The binder covers the outer face of a β-sheet on small ribosomal subunit protein uS11 from Rubrobacter xylanophilus, along with the loops and short helical stretches around it. The middle of this surface is fairly hydrophobic, while the rim offers asparagines, lysines and exposed backbone. The structures and outcomes described here are all predictions from models, and none has been checked at the bench.

Target sequence: MGRQRQQRSRGSRSRRRVRKNISTAVVHIKSSFNNTIISVTDQEGNVIAWESAGSMGFKGSRKSTPYAAQMTAESAANKAMEHGVKRVDIQVKGHGSGRDMAARTFQAMGIEVLSIKDVTGQPHNGCRPPKRRRG

Starting binder sequence: SALDRNIEEARDTIENAEFMLPINYRSYQRAVGARSEELLISALEFLARFLRYIAREFDEIIEDIRARQ

Structure prediction before any mutation:
Amino acid sequence: MGRQRQQRSRGSRSRRRVRKNISTAVVHIKSSFNNTIISVTDQEGNVIAWESAGSMGFKGSRKSTPYAAQMTAESAANKAMEHGVKRVDIQVKGHGSGRDMAARTFQAMGIEVLSIKDVTGQPHNGCRPPKRRRG
Amino acid sequence: SALDRNIEEARDTIENAEFMLPINYRSYQRAVGARSEELLISALEFLARFLRYIAREFDEIIEDIRARQ
Repeated sequence: MGRQRQQRSRGSRSRRRVRKNISTAVVHIKSSFNNTIISVTDQEGNVIAWESAGSMGFKGSRKSTPYAAQMTAESAANKAMEHGVKRVDIQVKGHGSGRDMAARTFQAMGIEVLSIKDVTGQPHNGCRPPKRRRG
Repeated sequence: SALDRNIEEARDTIENAEFMLPINYRSYQRAVGARSEELLISALEFLARFLRYIAREFDEIIEDIRARQ
């Protein structure tokens, strides 16, 4: 009983790869005092890449440096460019030291930054945080 | 203190998951709406990679704590 035909077909298809028709993407950056994490989606919301300072191999306090944020952003941008990305809208959340560095890195890589929006502390629709106690 | 650092690292890891999971969930929703096997495989692969990363971050914190015991 031969299995030869199935194995050849399966091997060829198991190498799913990047889609190269995504020219405009959305970049989601969370920068905290401990880490930077970046996700890239197409305009419909499908994730096409992500990276963090931790996933790049930075440990401890090194994850919070502007350098770690730069390396993370370069990796995410390279992955995005493999999909054909040339332009991005950036959404940034958090107050970490690498926040501006990550956004600038996309620009330095030759990706056109169409907008940068700070979404730090944006509430859910209809929610209000408690503020002053009733005093 | 070292414990305070571990607590903050765990908090940050949880917050990273809270940030990324909605993005990954929307990716899944788009795949379902498109009825696309390729988009669904992609969405699930990204989610699985992210969850493994989160688990490894917790394991590193646990190991750091145990190393001081």

The binder is a 69-residue miniprotein that lays two helices on this face. From helix 1, F19 and M20 rest on the sheet around the target's I37, and from helix 2, F46, F50 and Y53 gather around the target's W50. Each round makes one mutation in the template, meaning the best design so far, and is judged against it.

## Round 1: L39I

L39, on helix 2 of the binder, only grazes the target's R19. The mutation swaps it for its isomer, isoleucine, and the design comes out behind in the prediction. I39 makes no steady contact with the target, so the interface offers little explanation. One possibility is that a β-branched side chain suits the binder's own helix less well.

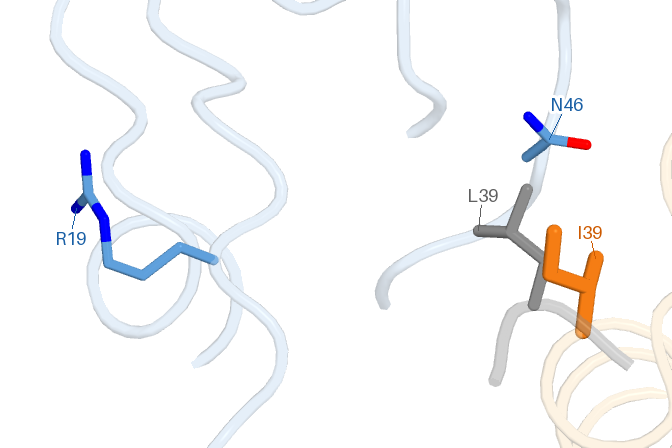
L39I near target R19 and N46, with the old side chain in gray, the new one in orange and target residues in blue. Throughout, dashed lines are the polar contacts of just the one model drawn; some don't hold up in repeat predictions, and the text doesn't count them.

## Round 2: R30N

The binder's R30, on helix 1, hydrogen bonds to the backbone of target E44 and lies against E44 and N46 in a loop. Replacing it with asparagine is favored by the calculation, and R30N enters the template.

N30 keeps the backbone bond, still rests on N46 and now hydrogen bonds to it too. Nearby, the binder's S27 gains a bond to the backbone of target G45 while giving up its packing on V47. A short amide, able both to donate and to accept hydrogen bonds, probably fits this loop more closely than a long, flexible arginine.

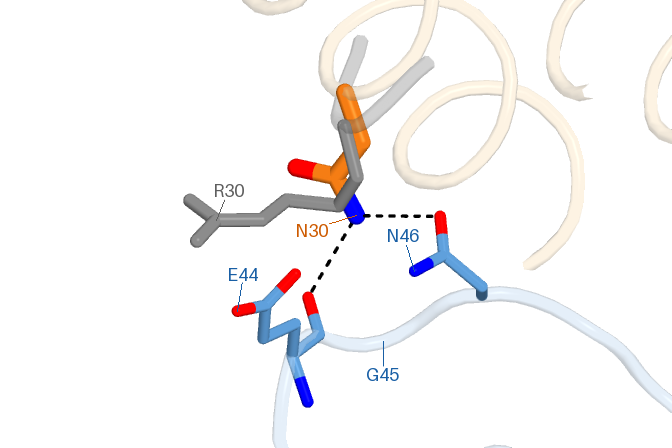
R30N beside target E44, G45 and N46.

## Round 3: D12F

D12, on the binder's helix 1, forms a salt bridge with target K30, hydrogen bonds to S32 and leans on N34. With phenylalanine in its place, predicted affinity is lower. The ring still lies against S32 and N34, but both polar interactions are gone, and plain surface contact seems a poor substitute for them.

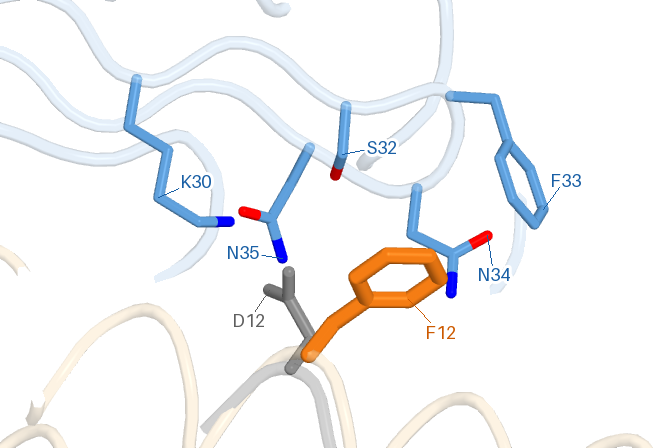
D12F with target K30, S32, F33, N34 and N35.

## Round 4: L39R

In the current template, the binder's L39 just brushes target N46. Arginine here is predicted to be tolerated, with no advantage, so leucine stays. R39 reaches target E44 to make a salt bridge, while the binder's S27 loses its bond to the G45 backbone. The two effects may cancel, or an exposed ion pair may simply be worth little.

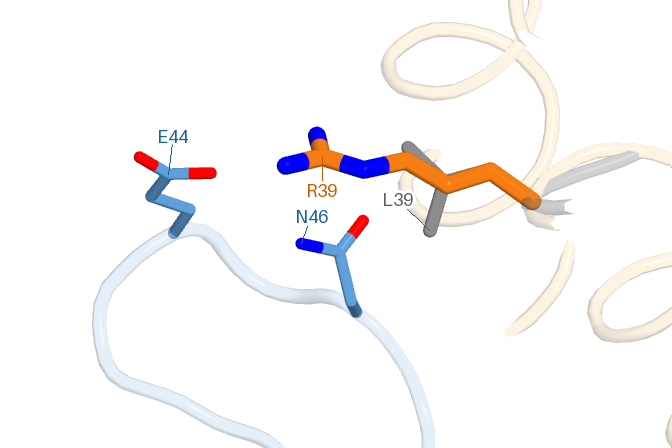
L39R with target E44 and N46.

## Round 5: S27K

The binder's S27 sits on helix 1, hydrogen bonded to the backbone of target G45 and V47. Mutating it to lysine is predicted to be damaging. K27 keeps the V47 bond and lies along N46 and V47, but it loses the G45 bond and brings its charge close to target R17. The binder's F46 also slips off target A49. Repulsion and extra bulk at a close approach are the likely causes.

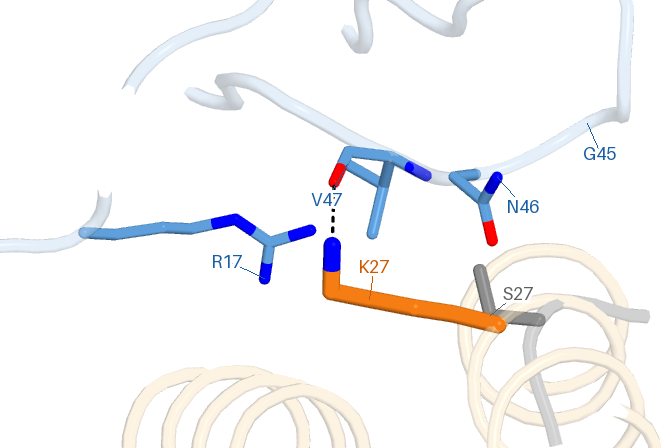
S27K among target R17, G45, N46 and V47.

## Round 6: E57R

E57, on the binder's helix 2, pairs with target K63 in a salt bridge, and this mutation reverses its charge. The calculation disfavors it. R57 ends up near K63, so an attraction has become a probable repulsion. This round alone cannot separate the cost of the repulsion from that of the lost bridge.

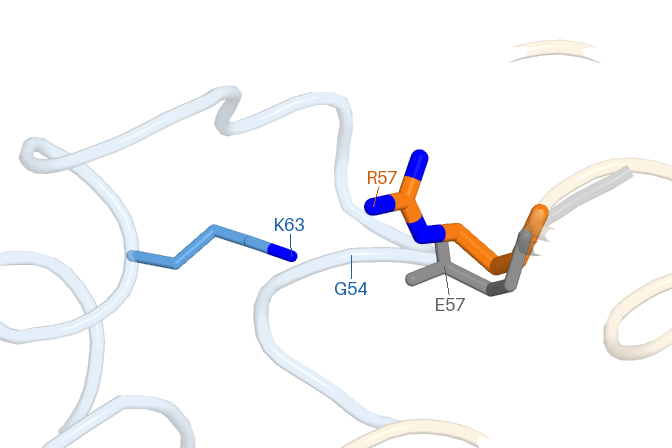
E57R with target G54 and K63.

## Round 7: R5K

Near the start of helix 1, the binder's R5 makes only glancing contact with target S61. Lysine leaves the prediction essentially unchanged, and the template keeps arginine. K5 has no lasting contact with the target. With the charge preserved and so little touched to begin with, there is presumably little to gain or lose.

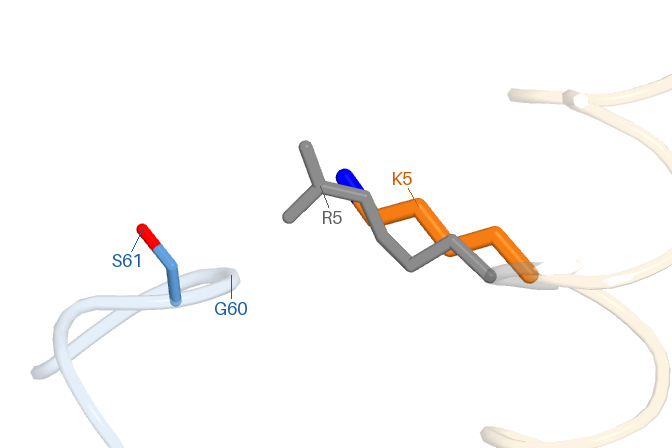
R5K near target G60 and S61.

## Round 8: N16D

The binder's N16, one turn along helix 1 from D12, hydrogen bonds to target K30 and rests against I37. Aspartate has nearly the same shape but carries a negative charge. The mutation is predicted to be advantageous, and the template now holds both R30N and N16D.

D16 makes a salt bridge with K30 and adds a hydrogen bond to target N35, although the packing on I37 is lost. The target's lysine now has two aspartates as partners. The gain probably comes from strengthening the polar network where the geometry was already suitable.

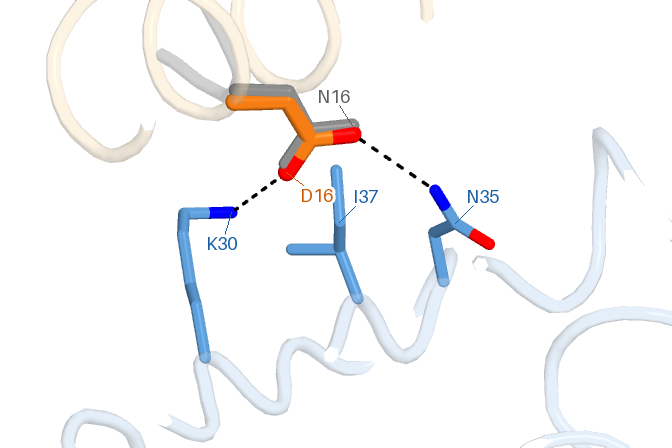
N16D with target K30, N35 and I37.

## Round 9: E60V

Further along helix 2, the binder's E60 forms a salt bridge with K59 in a target loop. Changing it to valine is predicted to be harmless but no better, and it is not carried forward. V60 has no steady partner on the target. The bridge apparently contributes little, as is common for flexible charged side chains that water can solvate equally well.

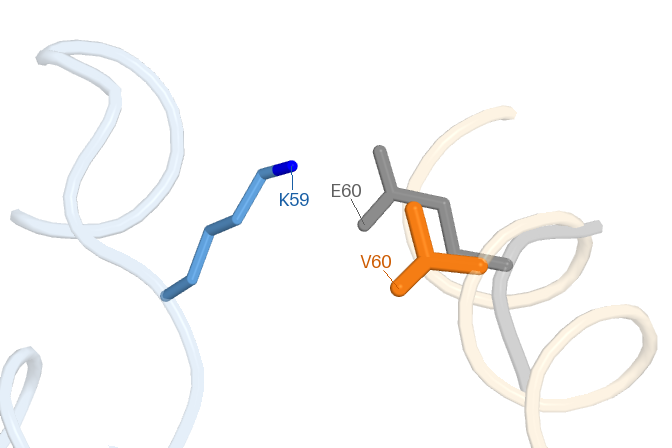
E60V beside target K59.

## Round 10: E57V

Valine now replaces the binder's E57, the salt-bridge partner of target K63. The design comes out level with the template, which retains the glutamate. V57 holds no steady contact, but the binder's E9 takes up a salt bridge with K63 and may compensate. Read alongside round 6, this suggests that position 57 can do without its acid, and that the trouble with arginine lies in its positive charge.

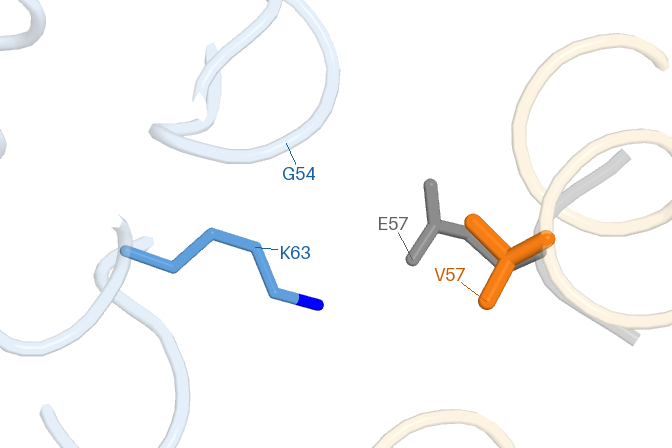
E57V with target G54 and K63.

## Round 11: E18K

The binder's E18, on helix 1, hydrogen bonds to N125 near the target's C-terminal end. With lysine there, predicted affinity is about the same, and the template is unchanged. K18 makes no persistent contact, so the bond to N125 looks dispensable. Reversing a charge seems to cost little when the new side chain stays clear of the target.

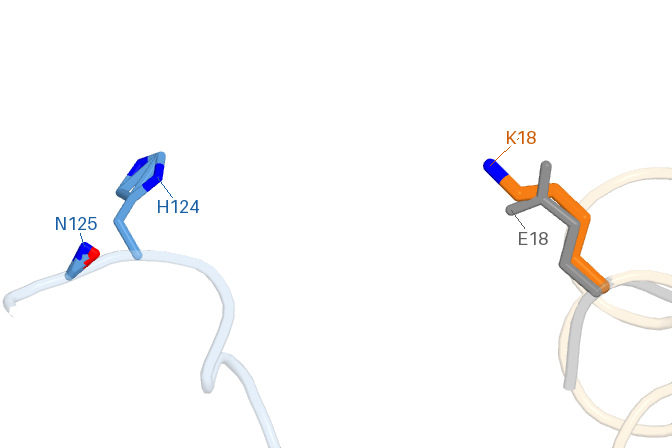
E18K near target H124 and N125.

## Round 12: Y53T

Y53, on the binder's helix 2, hydrogen bonds to target N35 and S52 and packs against W50, S52, G54 and S55. Shortening it to threonine is predicted to be harmful. T53 still touches W50 and S55 but makes neither hydrogen bond, and the binder's D12 loses its salt bridge with target K30. Threonine has a hydroxyl too, but it probably lacks the reach and the broad surface that the tyrosine ring provides.

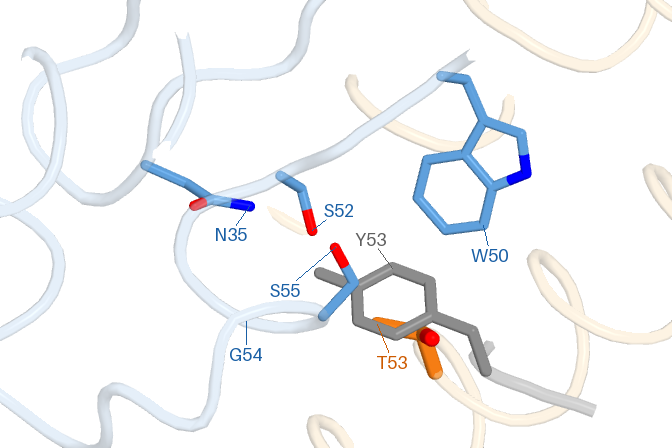
Y53T with target N35, W50, S52, G54 and S55.

## Round 13: E15A

The binder's E15, on helix 1, lies at the fringe of target K30, hardly touching it. The calculation is indifferent to alanine here, so E15 remains. A15 has the same marginal contact. Being acidic and near the lysine does not appear to be enough, since this glutamate, unlike D12 and D16, forms no salt bridge with it.

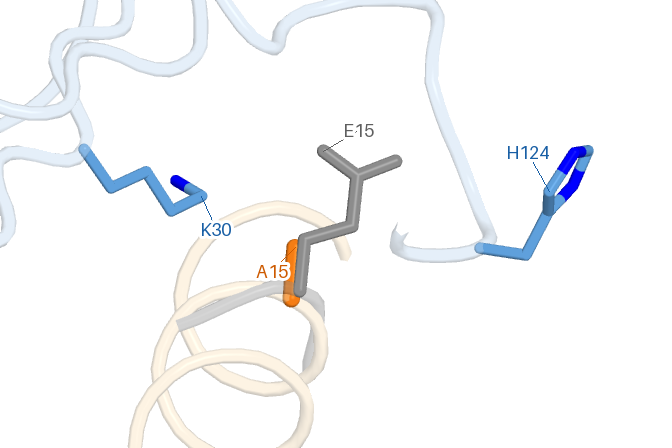
E15A near target K30 and H124.

## Round 14: E18R

Arginine takes the place of the binder's E18, which hydrogen bonds to target N125. This is predicted to be tolerated without benefit, and the template stands. Like the lysine before it, R18 finds no stable partner, which supports the view that this position contributes little to the interface.

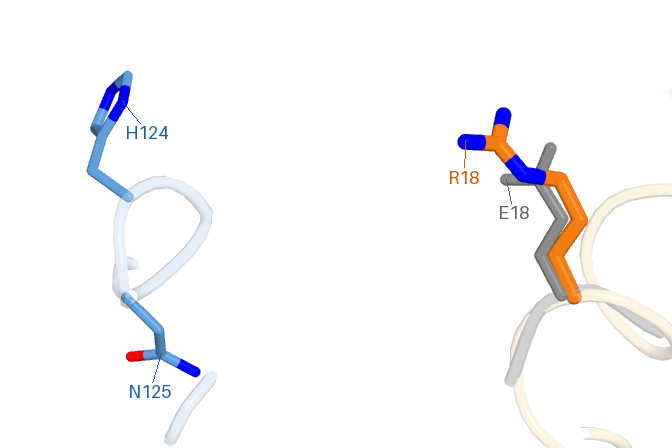
E18R near target H124 and N125.

## Round 15: M20L

The binder's M20 reaches from helix 1 into the middle of the sheet, against target I37, S39 and W50. Leucine, a hydrophobic residue of similar size, comes out behind in the prediction. L20 keeps I37 and W50 but misses S39, and the binder's F50 loses contact with I37. The longer, unbranched methionine probably fills this space in a way that leucine cannot without disturbing its neighbors.

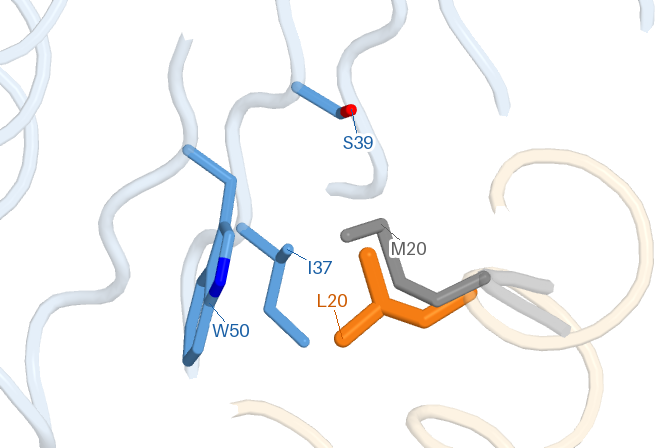
M20L against target I37, S39 and W50.

## Round 16: E60Y

This mutation puts tyrosine in place of the binder's E60, which is ion-paired with target K59. Predicted affinity holds steady, and glutamate is kept. Y60 lies against K59 instead of bridging to it. Since a salt bridge, a packing contact and no contact all fare alike, position 60 seems permissive.

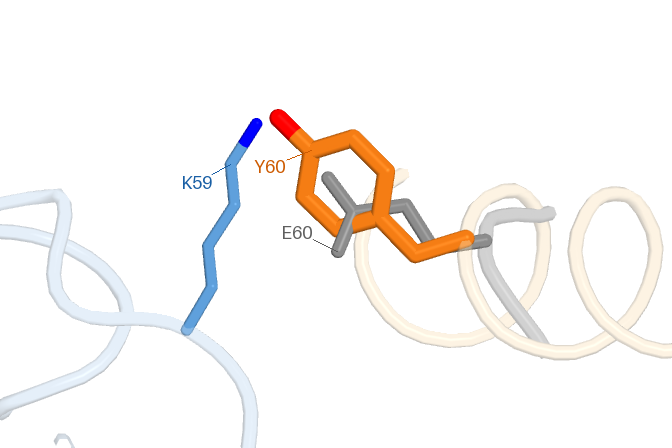
E60Y beside target K59.

## Round 17: I23V

I23, on the binder's helix 1, packs against H28 in the target's sheet. Valine, smaller by one methylene group, is disfavored by the calculation. V23 loses H28 and only skims target S39, T41, G45 and V47. Further away, the binder's D12 gains a hydrogen bond to target N34 but loses its salt bridge with K30. Looser packing may let the helix shift enough to disturb that pairing.

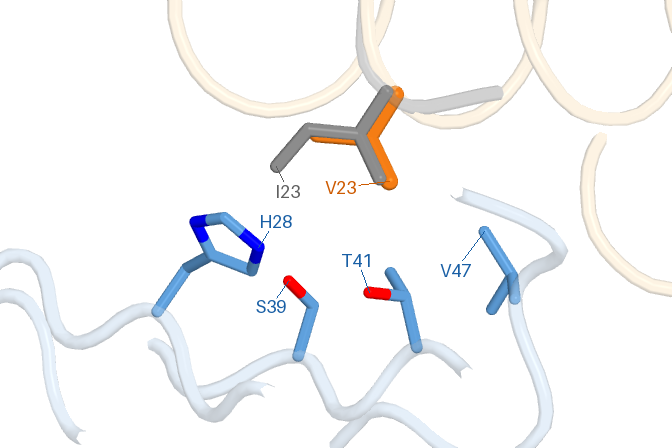
I23V with target H28, S39, T41 and V47.

## Round 18: D12K

Lysine replaces the binder's D12, which bridges to target K30, hydrogen bonds to S32 and rests on N34. Predicted affinity is lower. K12 keeps only the packing on S32 and N34, just as phenylalanine did. Two very different side chains lose the same polar interactions and both fall behind, which points to the carboxylate as the useful feature.

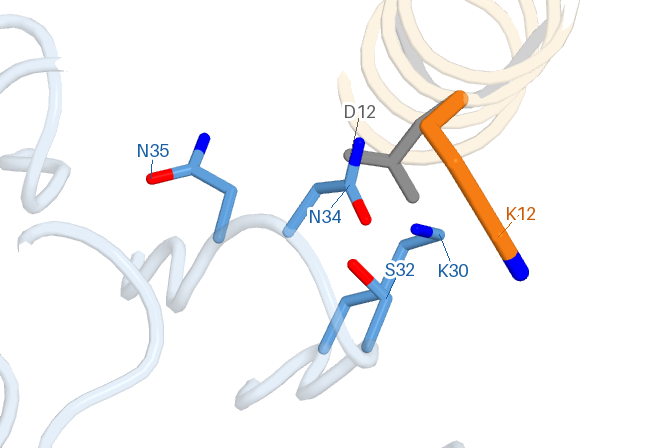
D12K with target K30, S32, N34 and N35.

## The best design

The best design carries R30N and N16D. It comes out far ahead of the starting binder in the prediction, and its interface is modelled with confidence.

Final binder sequence: SALDRNIEEARDTIEDAEFMLPINYRSYQNAVGARSEELLISALEFLARFLRYIAREFDEIIEDIRARQ

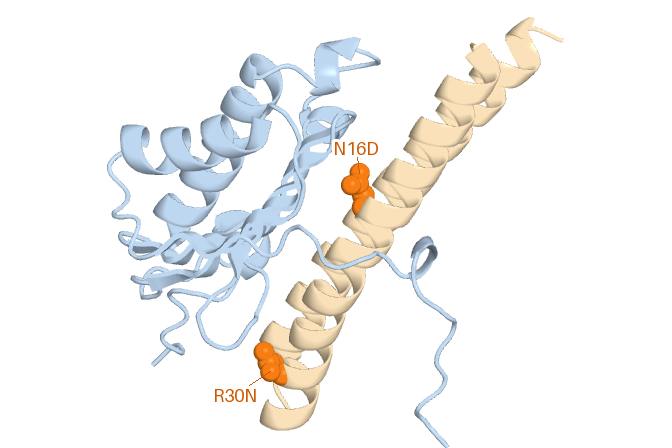
The whole final complex, with the target in pale blue, the binder in pale orange and the side chains that differ from the start as orange spheres.

## What this target wants

At the center, the predictions favor closely fitted hydrophobic side chains: methionine at binder position 20 against target I37, S39 and W50, and isoleucine at 23 against H28. Even conservative substitutions fall behind at both. Tyrosine is favored at 53, where it combines packing with hydrogen bonds to target N35 and S52. The binder's F19, F46 and F50 complete this core, though they were never mutated and their importance is inferred from contacts alone.

Around the core, the predictions favor short polar residues. Aspartates at binder positions 12 and 16 share the target's K30, while serine at 27 and asparagine at 30 hydrogen bond to the target from E44 to V47, largely through its backbone. Binder positions 5, 15, 18 and 60 accept the substitutions tried, and position 39 takes arginine but not isoleucine.

The calculations argue against trimming the core, removing the carboxylate at binder position 12, or placing a positive charge at 27 or 57, close to the target's R17 and K63. They also show no net reward for the added salt bridge to target E44, so a new contact at the rim is not in itself a reason to expect tighter binding.